# Designing a minibinder against a calcineurin-like phosphoesterase

The target was a calcineurin-like phosphoesterase domain-containing protein from the Terrabacteria group.

Target sequence: MATYVMSDLHGCKSEFDQMLEKISFSPSDTMWIVGDICDRGTHSMELLLQIISMKNIHCIIGNHDEWLKKFSRELIIMKKGLYDRCDQREDYILWRRANSGDDTIEQFLALSYTKCMDILNYWKKAPYYQYLKLNGKQYLLVHAGFFMDHKKNFRVKDADKTEMIWAYVEIDDNPFDDCIMIVGHTPTFFYGRPYDGKICVRDKIIHIDCGCVYGRNLGCLRLDDMQEFYVPSSYPHKPFMFPDEYE

Starting binder: MKGVRVFAPGMGPLEVEEAEREGDILRIRIRLSDGHHLTLTVNLSDAELVEDPGERRLKYSGPAEVKDLDDDVDEVILKQLRRDVKVVLTLN

Predicted structure:
Amino acid sequence: MATYVMSDLHGCKSEFDQMLEKISFSPSDTMWIVGDICDRGTHSMELLLQIISMKNIHCIIGNHDEWLKKFSRELIIMKKGLYDRCDQREDYILWRRANSGDDTIEQFLALSYTKCMDILNYWKKAPYYQYLKLNGKQYLLVHAGFFMDHKKNFRVKDADKTEMIWAYVEIDDNPFDDCIMIVGHTPTFFYGRPYDGKICVRDKIIHIDCGCVYGRNLGCLRLDDMQEFYVPSSYPHKPFMFPDEYE
Amino acid sequence: MKGVRVFAPGMGPLEVEEAEREGDILRIRIRLSDGHHLTLTVNLSDAELVEDPGERRLKYSGPAEVKDLDDDVDEVILKQLRRDVKVVLTLN
């Protein structure tokens, strides 16, 4: 019985399936996914429906999942040909035009009504954060993190949901004294070349978004013993810094 | 200059195709996820110098000028970029 963590799957279903095989994931194990199941990759809805069907896999909601949660009802209405209310909303435009939401939306609209409702109901129940205690350590799972300018008595329950799914934290940012945060959202290659495609373990924070959809790896961490597992991405490598940083 | 990383609220990390610096002025060519291009210009005179083991960085947070953009770049995207970007420039 082991506890695993991964994040930012972004429709990378093949890599997810290979990871489950690699770790010999069983019904007695538990998996936490720290958000961003959808967008950018090619199999967002197939992957999400697979995850929903698995009782021992739990998701923390990410910023990309939040867009799907927010717009699922409107998309279902549009699927019936009734109203096109989403097109003028700024967050819908940002999702589609700046965050690769179009393929996810197309896939969602192609699903049956029942499957669309299953997805809507799933994200309605998904937490924005989760505490876990294992081997005497307390972990706080959250998609992005928290700003560091809070007052001394700041508690997670008082946090704005927006910061939990959108903050761009620094490599060692954790405003809490009593937990180790586990976060996705910011791919680890943004912290420097030694972390390119790798899990970044710091004293008070673990960064687990290994940039799978950007051509690096899908990373998975077994919390029981801190063993790291990697599946190479099948997606094109994207530099994100300079065009020639590889040379 | 060794690397430029750019984040924007509501847009995630931005793909940088090229960047050049003239004094305190940094110009960054961006490719958006829909394939459109634009150039961000920020003034690094307000940037914070951060030193970590073996790495010196300038961190900028604030508005950007947007120039040389494709015709079809959405005004909502421009509004976000003009209002607030985070830029991390690695010096070494």
């Amino acid at each position: 019985m082991a506890t695993y963590v991964m994040s930012d799957l972004h429709g990378c279903k093949s890599e997810f399936d290979q990871m489950l095989e690699k770790i010999s994931f069983s019904p007695s194990d538990t998996m936490w996914i720290v958000g961003d199941i959808c967008d950018r990759g090619t199999h967002s809805m197939e992957l999400l429906l697979q995850i929903i069907s698995m009782k021992n896999i739990h998701c923390i909601i990410g910023n990309h999942d939040e867009w799907l949660k927010k717009f699922s009802r409107e998309l279902i209405i549009m699927k019936k040909g009734l109203y096109d209310r989403c097109d003028q909303r700024e967050d819908y435009i940002l999702w589609r035009r700046a965050n690769s939401g179009d393929d996810t939306i197309e896939q969602f609209l192609a699903l049956s009504y029942t499957k669309c409702m299953d997805i809507l109901n799933y994200w309605k129940k998904a937490p924005y954060y989760q505490y876990l205690k294992l081997n005497g350590k307390q972990y706080l799972l959250v998609h992005a993190g928290f700003f560091m300018d809070h007052k001394k008595n700041f508690r997670v329950k008082d946090a704005d949901k927006t910061e939990m799914i959108w903050a761009y934290v620094e490599i060692d940012d954790n405003p809490f004294d009593d937990c180790i945060m586990i976060v996705g959202h910011t791919p680890t290659f943004f912290y420097g070349r030694p972390y390119d495609g790798k899990i970044c373990v710091r004293d008070k924070i673990i960064h687990i978004d290994c940039g799978c959809v950007y051509g690096r790896n899908l990373g998975c961490l077994r919390l029981d013993d801190m063993q790291e597992f990697y599946v190479p991405s099948s997606y094109p490598h994207k530099p994100f810094m300079f065009p020639d940083e590889y040379e | 200059m060794k690397g430029v990383r750019v984040f924007a609220p509501g847009m995630g990390p931005l793909e940088v195709e090229e960047a050049e610096r003239e004094g305190d002025i940094l110009r960054i060519r961006i490719r958006l996820s829909d394939g459109h291009h634009l150039t961000l210009t920020v003034n690094l005179s307000d940037a914070e110098l951060v030193e970590d083991p073996g790495e010196r960085r300038l961190k900028y947070s604030g508005p950007a000028e947007v120039k040389d953009l494709d015709d079809d770049v959405d005004e909502v995207i421009l509004k976000q970029l003009r209002r607030d970007v985070k830029v991390v420039l690695t010096l070494n």

Every structure and binding effect described here was computed rather than measured.

## Round 1

Let's begin with the binder mutations K59L+I77T. K59, on strand 6, formed a salt bridge with target E170, while I77, on the helix, rested against target R97 and A98.

The predicted effect was negative, so the starting design remained the running best. L59 only grazed target E170, and T77 only grazed target L94 and A98. Losing either the charge pair or the larger hydrophobic side chain could have been responsible.

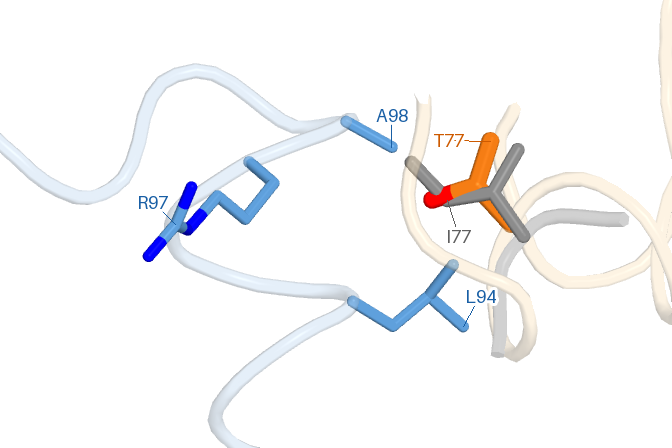
I77T beside target L94, R97 and A98, with the old side chain gray, the new one orange and the target's residues blue. Throughout, dashed lines are the polar contacts of just the one model drawn; the text goes by what most predictions agree on, which may be fewer bonds.

## Round 2

Next came V4F+E15D. V4, on strand 1, lay against target F242, and the loop residue E15 against target F240.

This pair scored below the running best. F4 still met target F242, and D15 gained a salt bridge to target K238. However, binder D72 and D74 lost their polar links to target R97, which may have outweighed that gain.

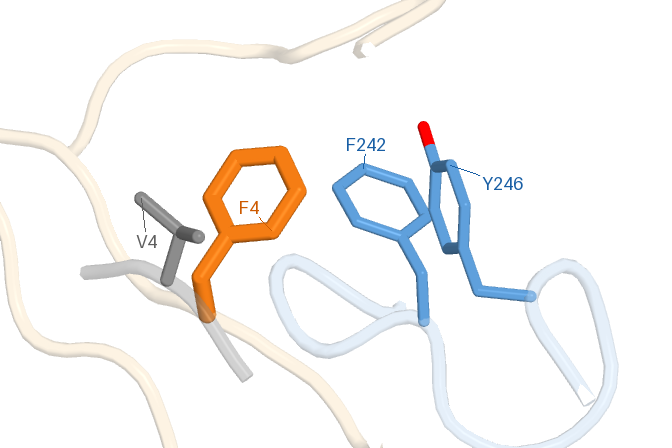
V4F with target F242 and Y246.

## Round 3

M1L+P9M+G10Y changed loop positions. M1 leaned on target F242, P9 had no regular partner, and the backbone of G10 hydrogen-bonded to target N99.

Here the predicted effect was positive, and all three mutations were carried forward. M9 and Y10 both settled against target W166; Y10 also reached target T162 and kept its backbone bond. L1 merely brushed target D244. Covering the tryptophan with large side chains was a plausible source of the gain, though no mutation was tested alone.

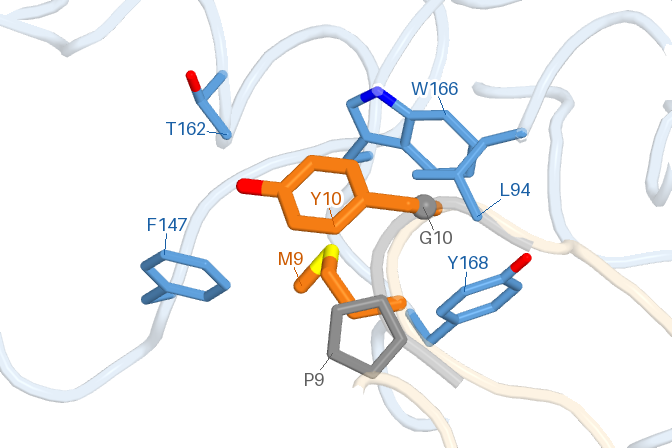
G10Y and P9M with target T162, W166 and Y168.

## Round 4

Now consider A8G+D34Q+K59Q. In the binder's loops, A8 skimmed target Y168, and D34 held target R97 through packing, a backbone hydrogen bond and a salt bridge. K59 still paired with target E170.

The variant scored below the running best. The G8 backbone bonded to target Y168 and Q59 hydrogen-bonded to target E170, but Q34 lost its hold. Neutral amides were probably poor substitutes for complementary charges, even with binder K86 now bridging to target E170.

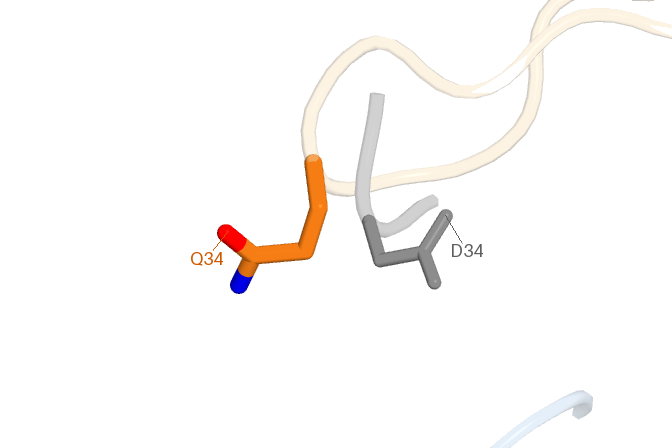
D34Q, with the old binder laid onto the new pose and no target residue near enough to draw.

## Round 5

Before R5L+Y10I+P13F, strand 1's R5 bonded to the backbone of target F189 and lay against target F190 and F242. Y10 engaged target N99, T162 and W166, and the loop residue P13 nestled against target P187, F190 and Y214.

Their predicted effect was negative. L5 met target F189, F190 and F240, F13 met target Y168, T186 and P187, and I10 retained only target W166. The loop may have missed tyrosine's reach or proline's rigidity.

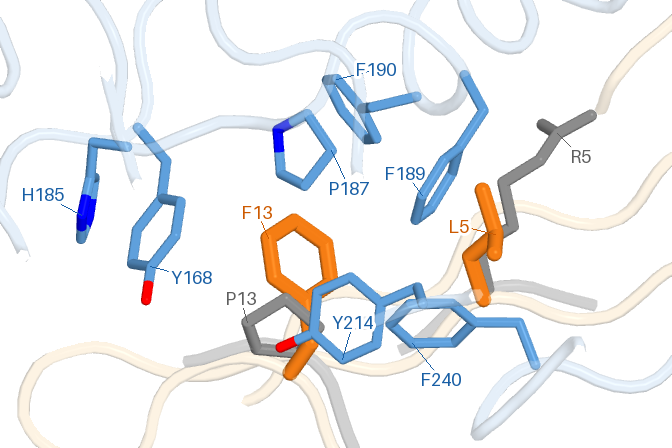
P13F and R5L with target Y168, P187, F189, F190 and F240.

## Round 6

L1F+R31F+L32N involved lightly engaged positions. L1 brushed target D244; on strand 3, R31 had no lasting contact and L32 grazed target R97.

The result scored below the running best. F1 skimmed target F242, neither F31 nor N32 engaged the target, and binder Y10 and M11 lost packing against target T162 and L94, respectively. A polar asparagine in place of leucine might also have unsettled the binder's own fold.

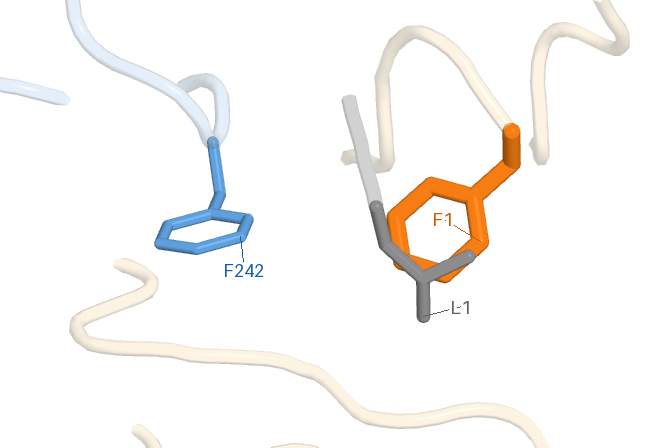
L1F near target F242, with the old binder laid onto the new pose.

## Round 7

With M9V+G12T, we return to the loop where M9 covered target W166 and the G12 backbone bonded to target Y168.

The predicted effect came out negative. T12 made hydrogen bonds to target R40 and N99, but V9 found no partner, and binder P13 left target P187 and Y214. Valine was probably too short to reach the tryptophan, and threonine may have reshaped the loop.

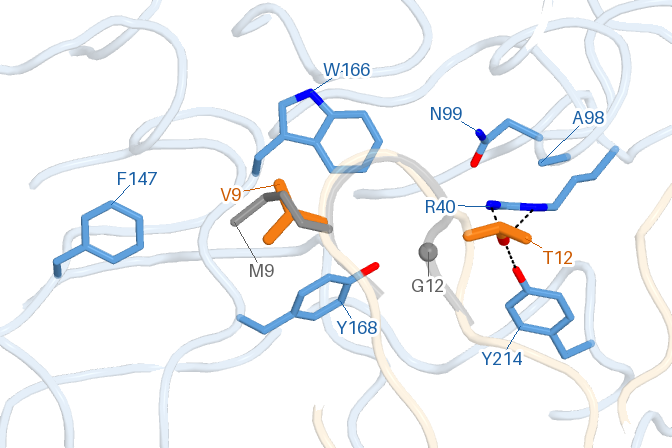
G12T and M9V with target R40, N99, W166 and Y168.

## Round 8

R5F+Y10G+D74F spanned separate patches. R5 contacted target F189, F190 and F242, Y10 engaged target N99, T162 and W166, and the loop residue D74 rested on target I93.

This combination scored far below the running best, and the binder could not be placed reliably, so there were no new contacts to interpret. The starting design had tolerated G10, suggesting that more than the missing tyrosine was involved.

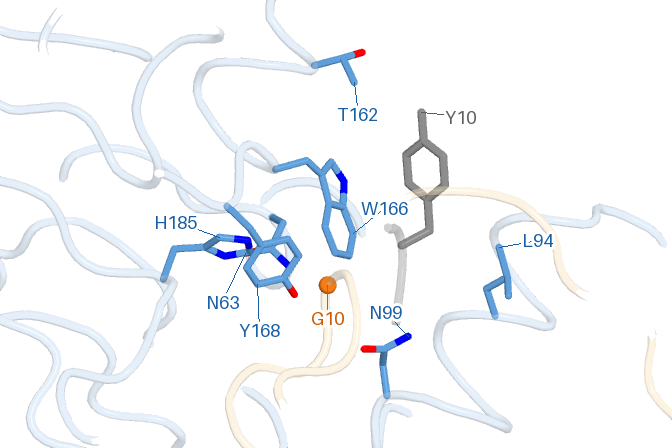
Y10G, laid onto the earlier design's pose, with target N99, T162 and W166.

## Round 9

Then came A8V+E17L+E18D. A8 lightly touched target Y168, while E17 and E18, on strand 2, had no consistent target partners.

The predicted effect was strongly negative. None of the new side chains engaged the target, and the modest contact shifts elsewhere did not explain so large a drop. Perhaps these positions mattered for the binder's own shape.

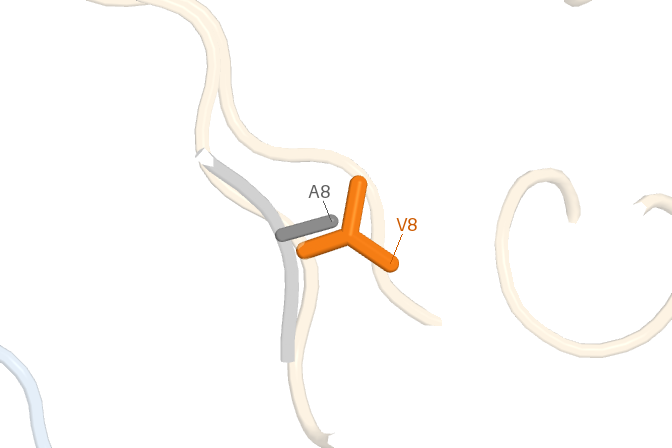
A8V, with no target residue near enough to draw.

## Round 10

K86I+V88I takes us to strand 8, where K86 lay against target Y168 and V88 made no persistent contact.

The pair scored above the running best and replaced it. I86 kept the contact with target Y168, and I88 now reached target F190. Isoleucine plausibly suited these aromatic neighbours, removing a charge at one position and adding a little length at the other, although the contributions were not separated.

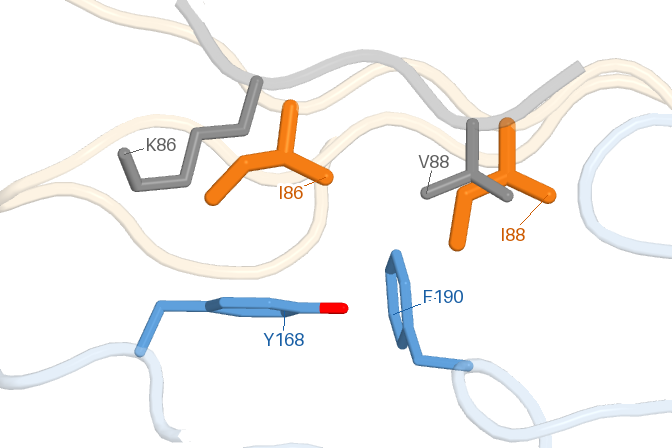
V88I and K86I with target Y168 and F190.

## Round 11

In G3Y+V50E+V73D, only G3, on strand 1, started with any regular contact, faintly touching target F242 and P243. V50 sat on strand 5 and V73 in a loop.

The predicted effect was roughly neutral, and the running best stayed. Y3 hydrogen-bonded to target R216 and leaned on target F240, while D73 met target R97. But E50 sat near the like-charged target E170, so gains and repulsion may have cancelled.

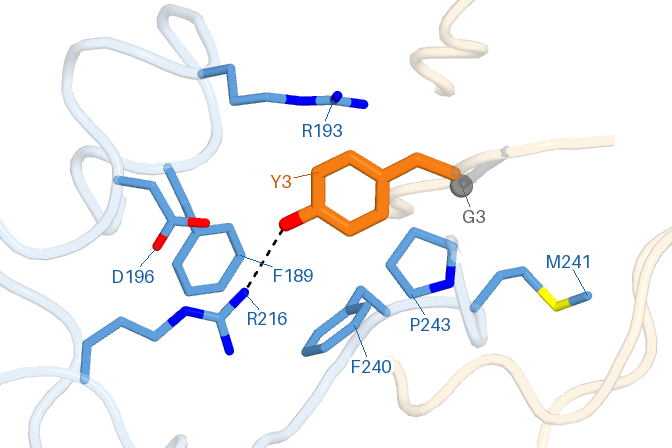
G3Y with target R216, F240 and P243.

## Round 12

Next was F7Y+P13K+E55S. F7, on strand 1, sat against target Y168, H185 and F190, and P13 against target P187, F190 and Y214. E55, on strand 6, touched target G192 and bonded to the backbone of target R193.

The variant scored far below the running best, with no dependable bound arrangement. Putting a hydroxyl and a charge into a largely aromatic patch was one possible cause, but no contacts could confirm it.

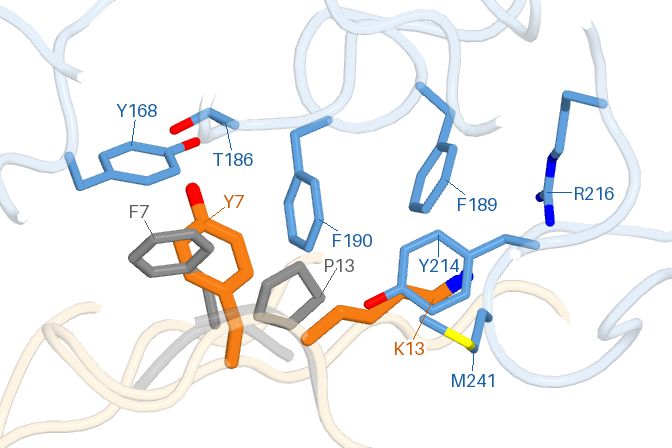
F7Y and P13K, laid onto the earlier design's pose, with target Y168, F190 and Y214.

## Round 13

G3Y+P53D altered two residues with only glancing contacts: G3 with target F242 and P243, and the loop residue P53 with target P194.

Together they had a negative predicted effect. Y3 lay against target R193 and M241 this time, and D53 hydrogen-bonded to target Y195. Meanwhile, binder F7 lost target H185 and binder P13 lost target P187. The contacts gave no clear explanation; giving up proline's stiffness may have carried a cost.

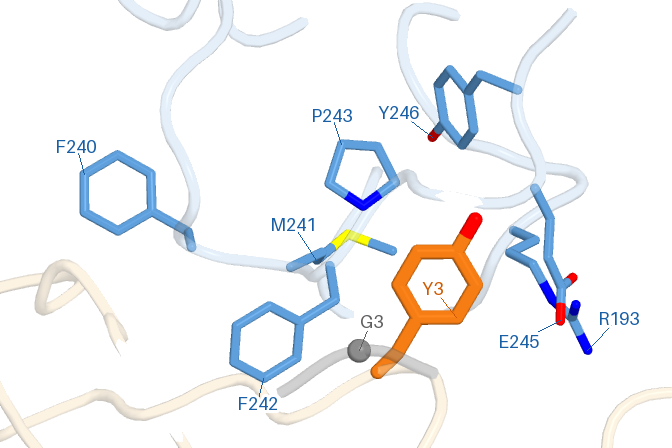
G3Y with target R193, M241, F242 and P243.

## Round 14

Now take L32Y+D74Y+Q80R. L32 grazed target R97, D74 rested on target I93, and Q80, on the helix, had no stable partner at this stage.

The predicted effect was strongly negative, and the model left the binder's placement uncertain. Recall that round 8 also put an aromatic ring at binder position 74 and ended similarly. That suggested a poor fit for bulk there, though other mutations came along both times.

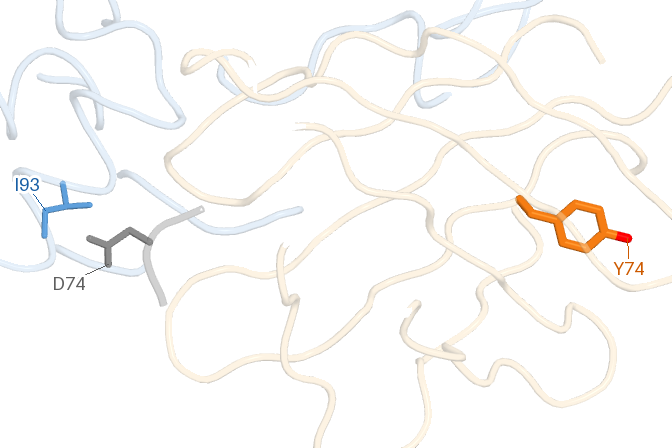
D74Y, laid onto the earlier design's pose, with target I93.

## Round 15

Before G3Y+R5I+E55T, G3 skimmed target F242 and P243. R5 bonded to the backbone of target F189 and lay along target F189, F190, M241 and F242, while E55 contacted target G192 and R193.

This set scored above the running best and was kept. Y3 tucked against target F189, D196, F240 and M241, hydrogen-bonding to the aspartate. I5 covered target F189 and F190, T55 met target P194 and Y195, and binder K2 gained a backbone bond with target F242.

Notice that G3Y had brought no net gain in rounds 11 and 13. The shorter I5 may have let the ring settle differently, but T55 could also have contributed.

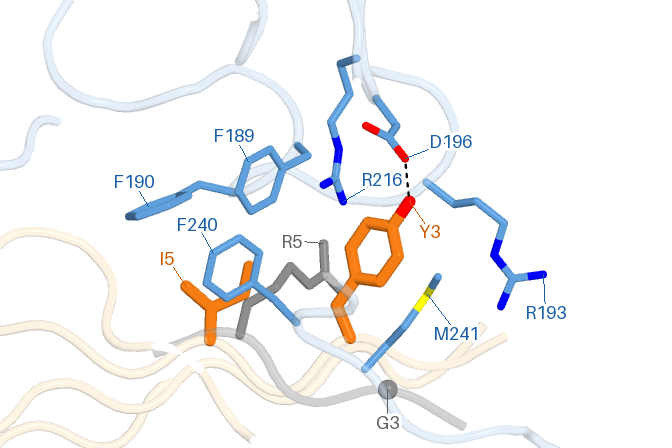
G3Y and R5I with target F189, F190, D196, F240 and M241.

## Round 16

K2R+L14F+D34N changed loop residues. K2 bonded backbone to backbone with target F242 and touched target D244. L14 brushed target A98 and F240, and D34 still held target R97.

The design scored below the running best. R2 added salt bridges to target D244 and E247, and F14 remained marginal. N34 stayed against target R97 but lost the salt bridge and backbone bond. As in round 4, removing this aspartate plausibly cost more than new charge pairs repaid.

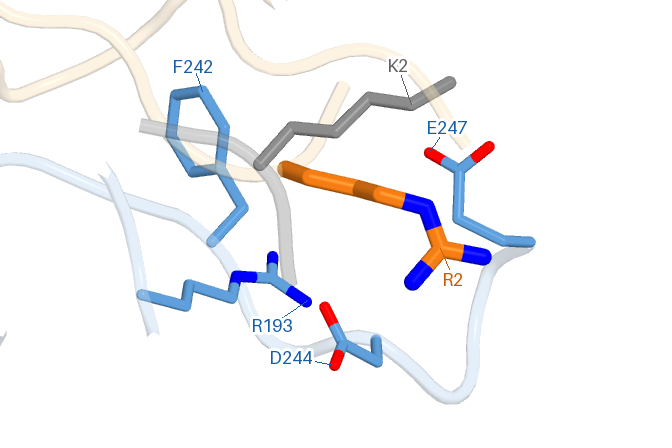
K2R with target F242, D244 and E247.

## Round 17

In G12R+V16T+I77R, G12 had been bonding through its backbone to target N99, the loop residue V16 had no regular partner, and I77 lay against target R97 and A98.

The predicted effect was strongly negative, and no trustworthy complex emerged. Long, charged arginines might have crowded the loop or repelled target R97, though that remained conjecture.

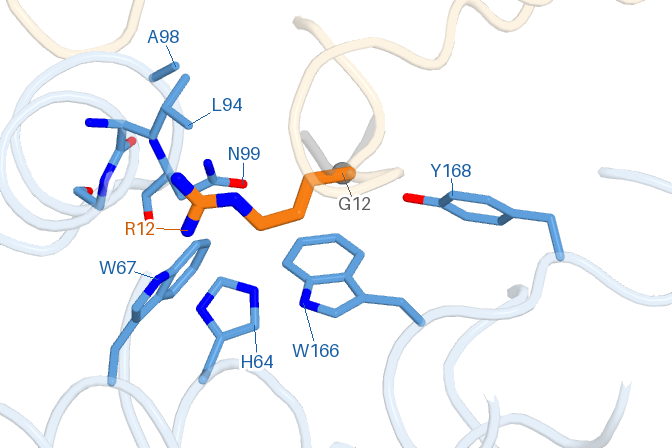
G12R, laid onto the earlier design's pose, with target A98, N99, W166 and Y168.

## What the predictions favored

The overall best was the round 15 design, carrying M1L+P9M+G10Y, K86I+V88I and G3Y+R5I+E55T. It scored far above the start, and its interface was predicted with confidence.

Final binder: LKYVIVFAMYMGPLEVEEAEREGDILRIRIRLSDGHHLTLTVNLSDAELVEDPGTRRLKYSGPAEVKDLDDDVDEVILKQLRRDVIVILTLN

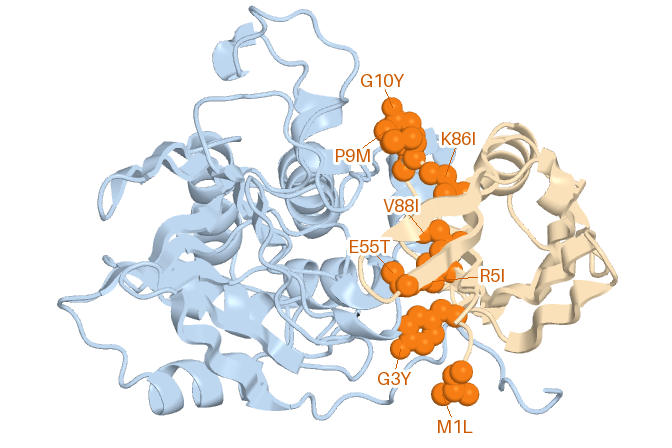
The whole final complex, with the target pale blue, the binder pale orange and side chains that differ from the start as orange spheres.

So what did this target want? Mutations always came in groups, so these lessons are inferences. Chiefly, the predictions favored hydrophobic cover for the target's aromatic residues: large side chains such as binder M9 and Y10 on target W166, and nonpolar ones such as binder I5, F7 and P13 around target Y168, F189 and F190. Isoleucines at binder positions 86 and 88 helped as a pair, though neither was a prominent contact in the final complex. Binder Y3, alongside I5 and T55, offered a ring to target F189 and F240 and a hydrogen bond to target D196.

Around that surface, the predictions favored keeping complementary charges, with binder D34 facing target R97 and binder K59 facing target E170, plus a hydrophobic binder I77 against target R97 and A98.

They disfavored combinations that neutralized those charges, replaced binder A8, G12 or P13, shortened binder residues 9 or 10, made position 77 polar, or put an aromatic ring at position 74. A new salt bridge alone was no assurance of better predicted binding when established contacts were lost along the way.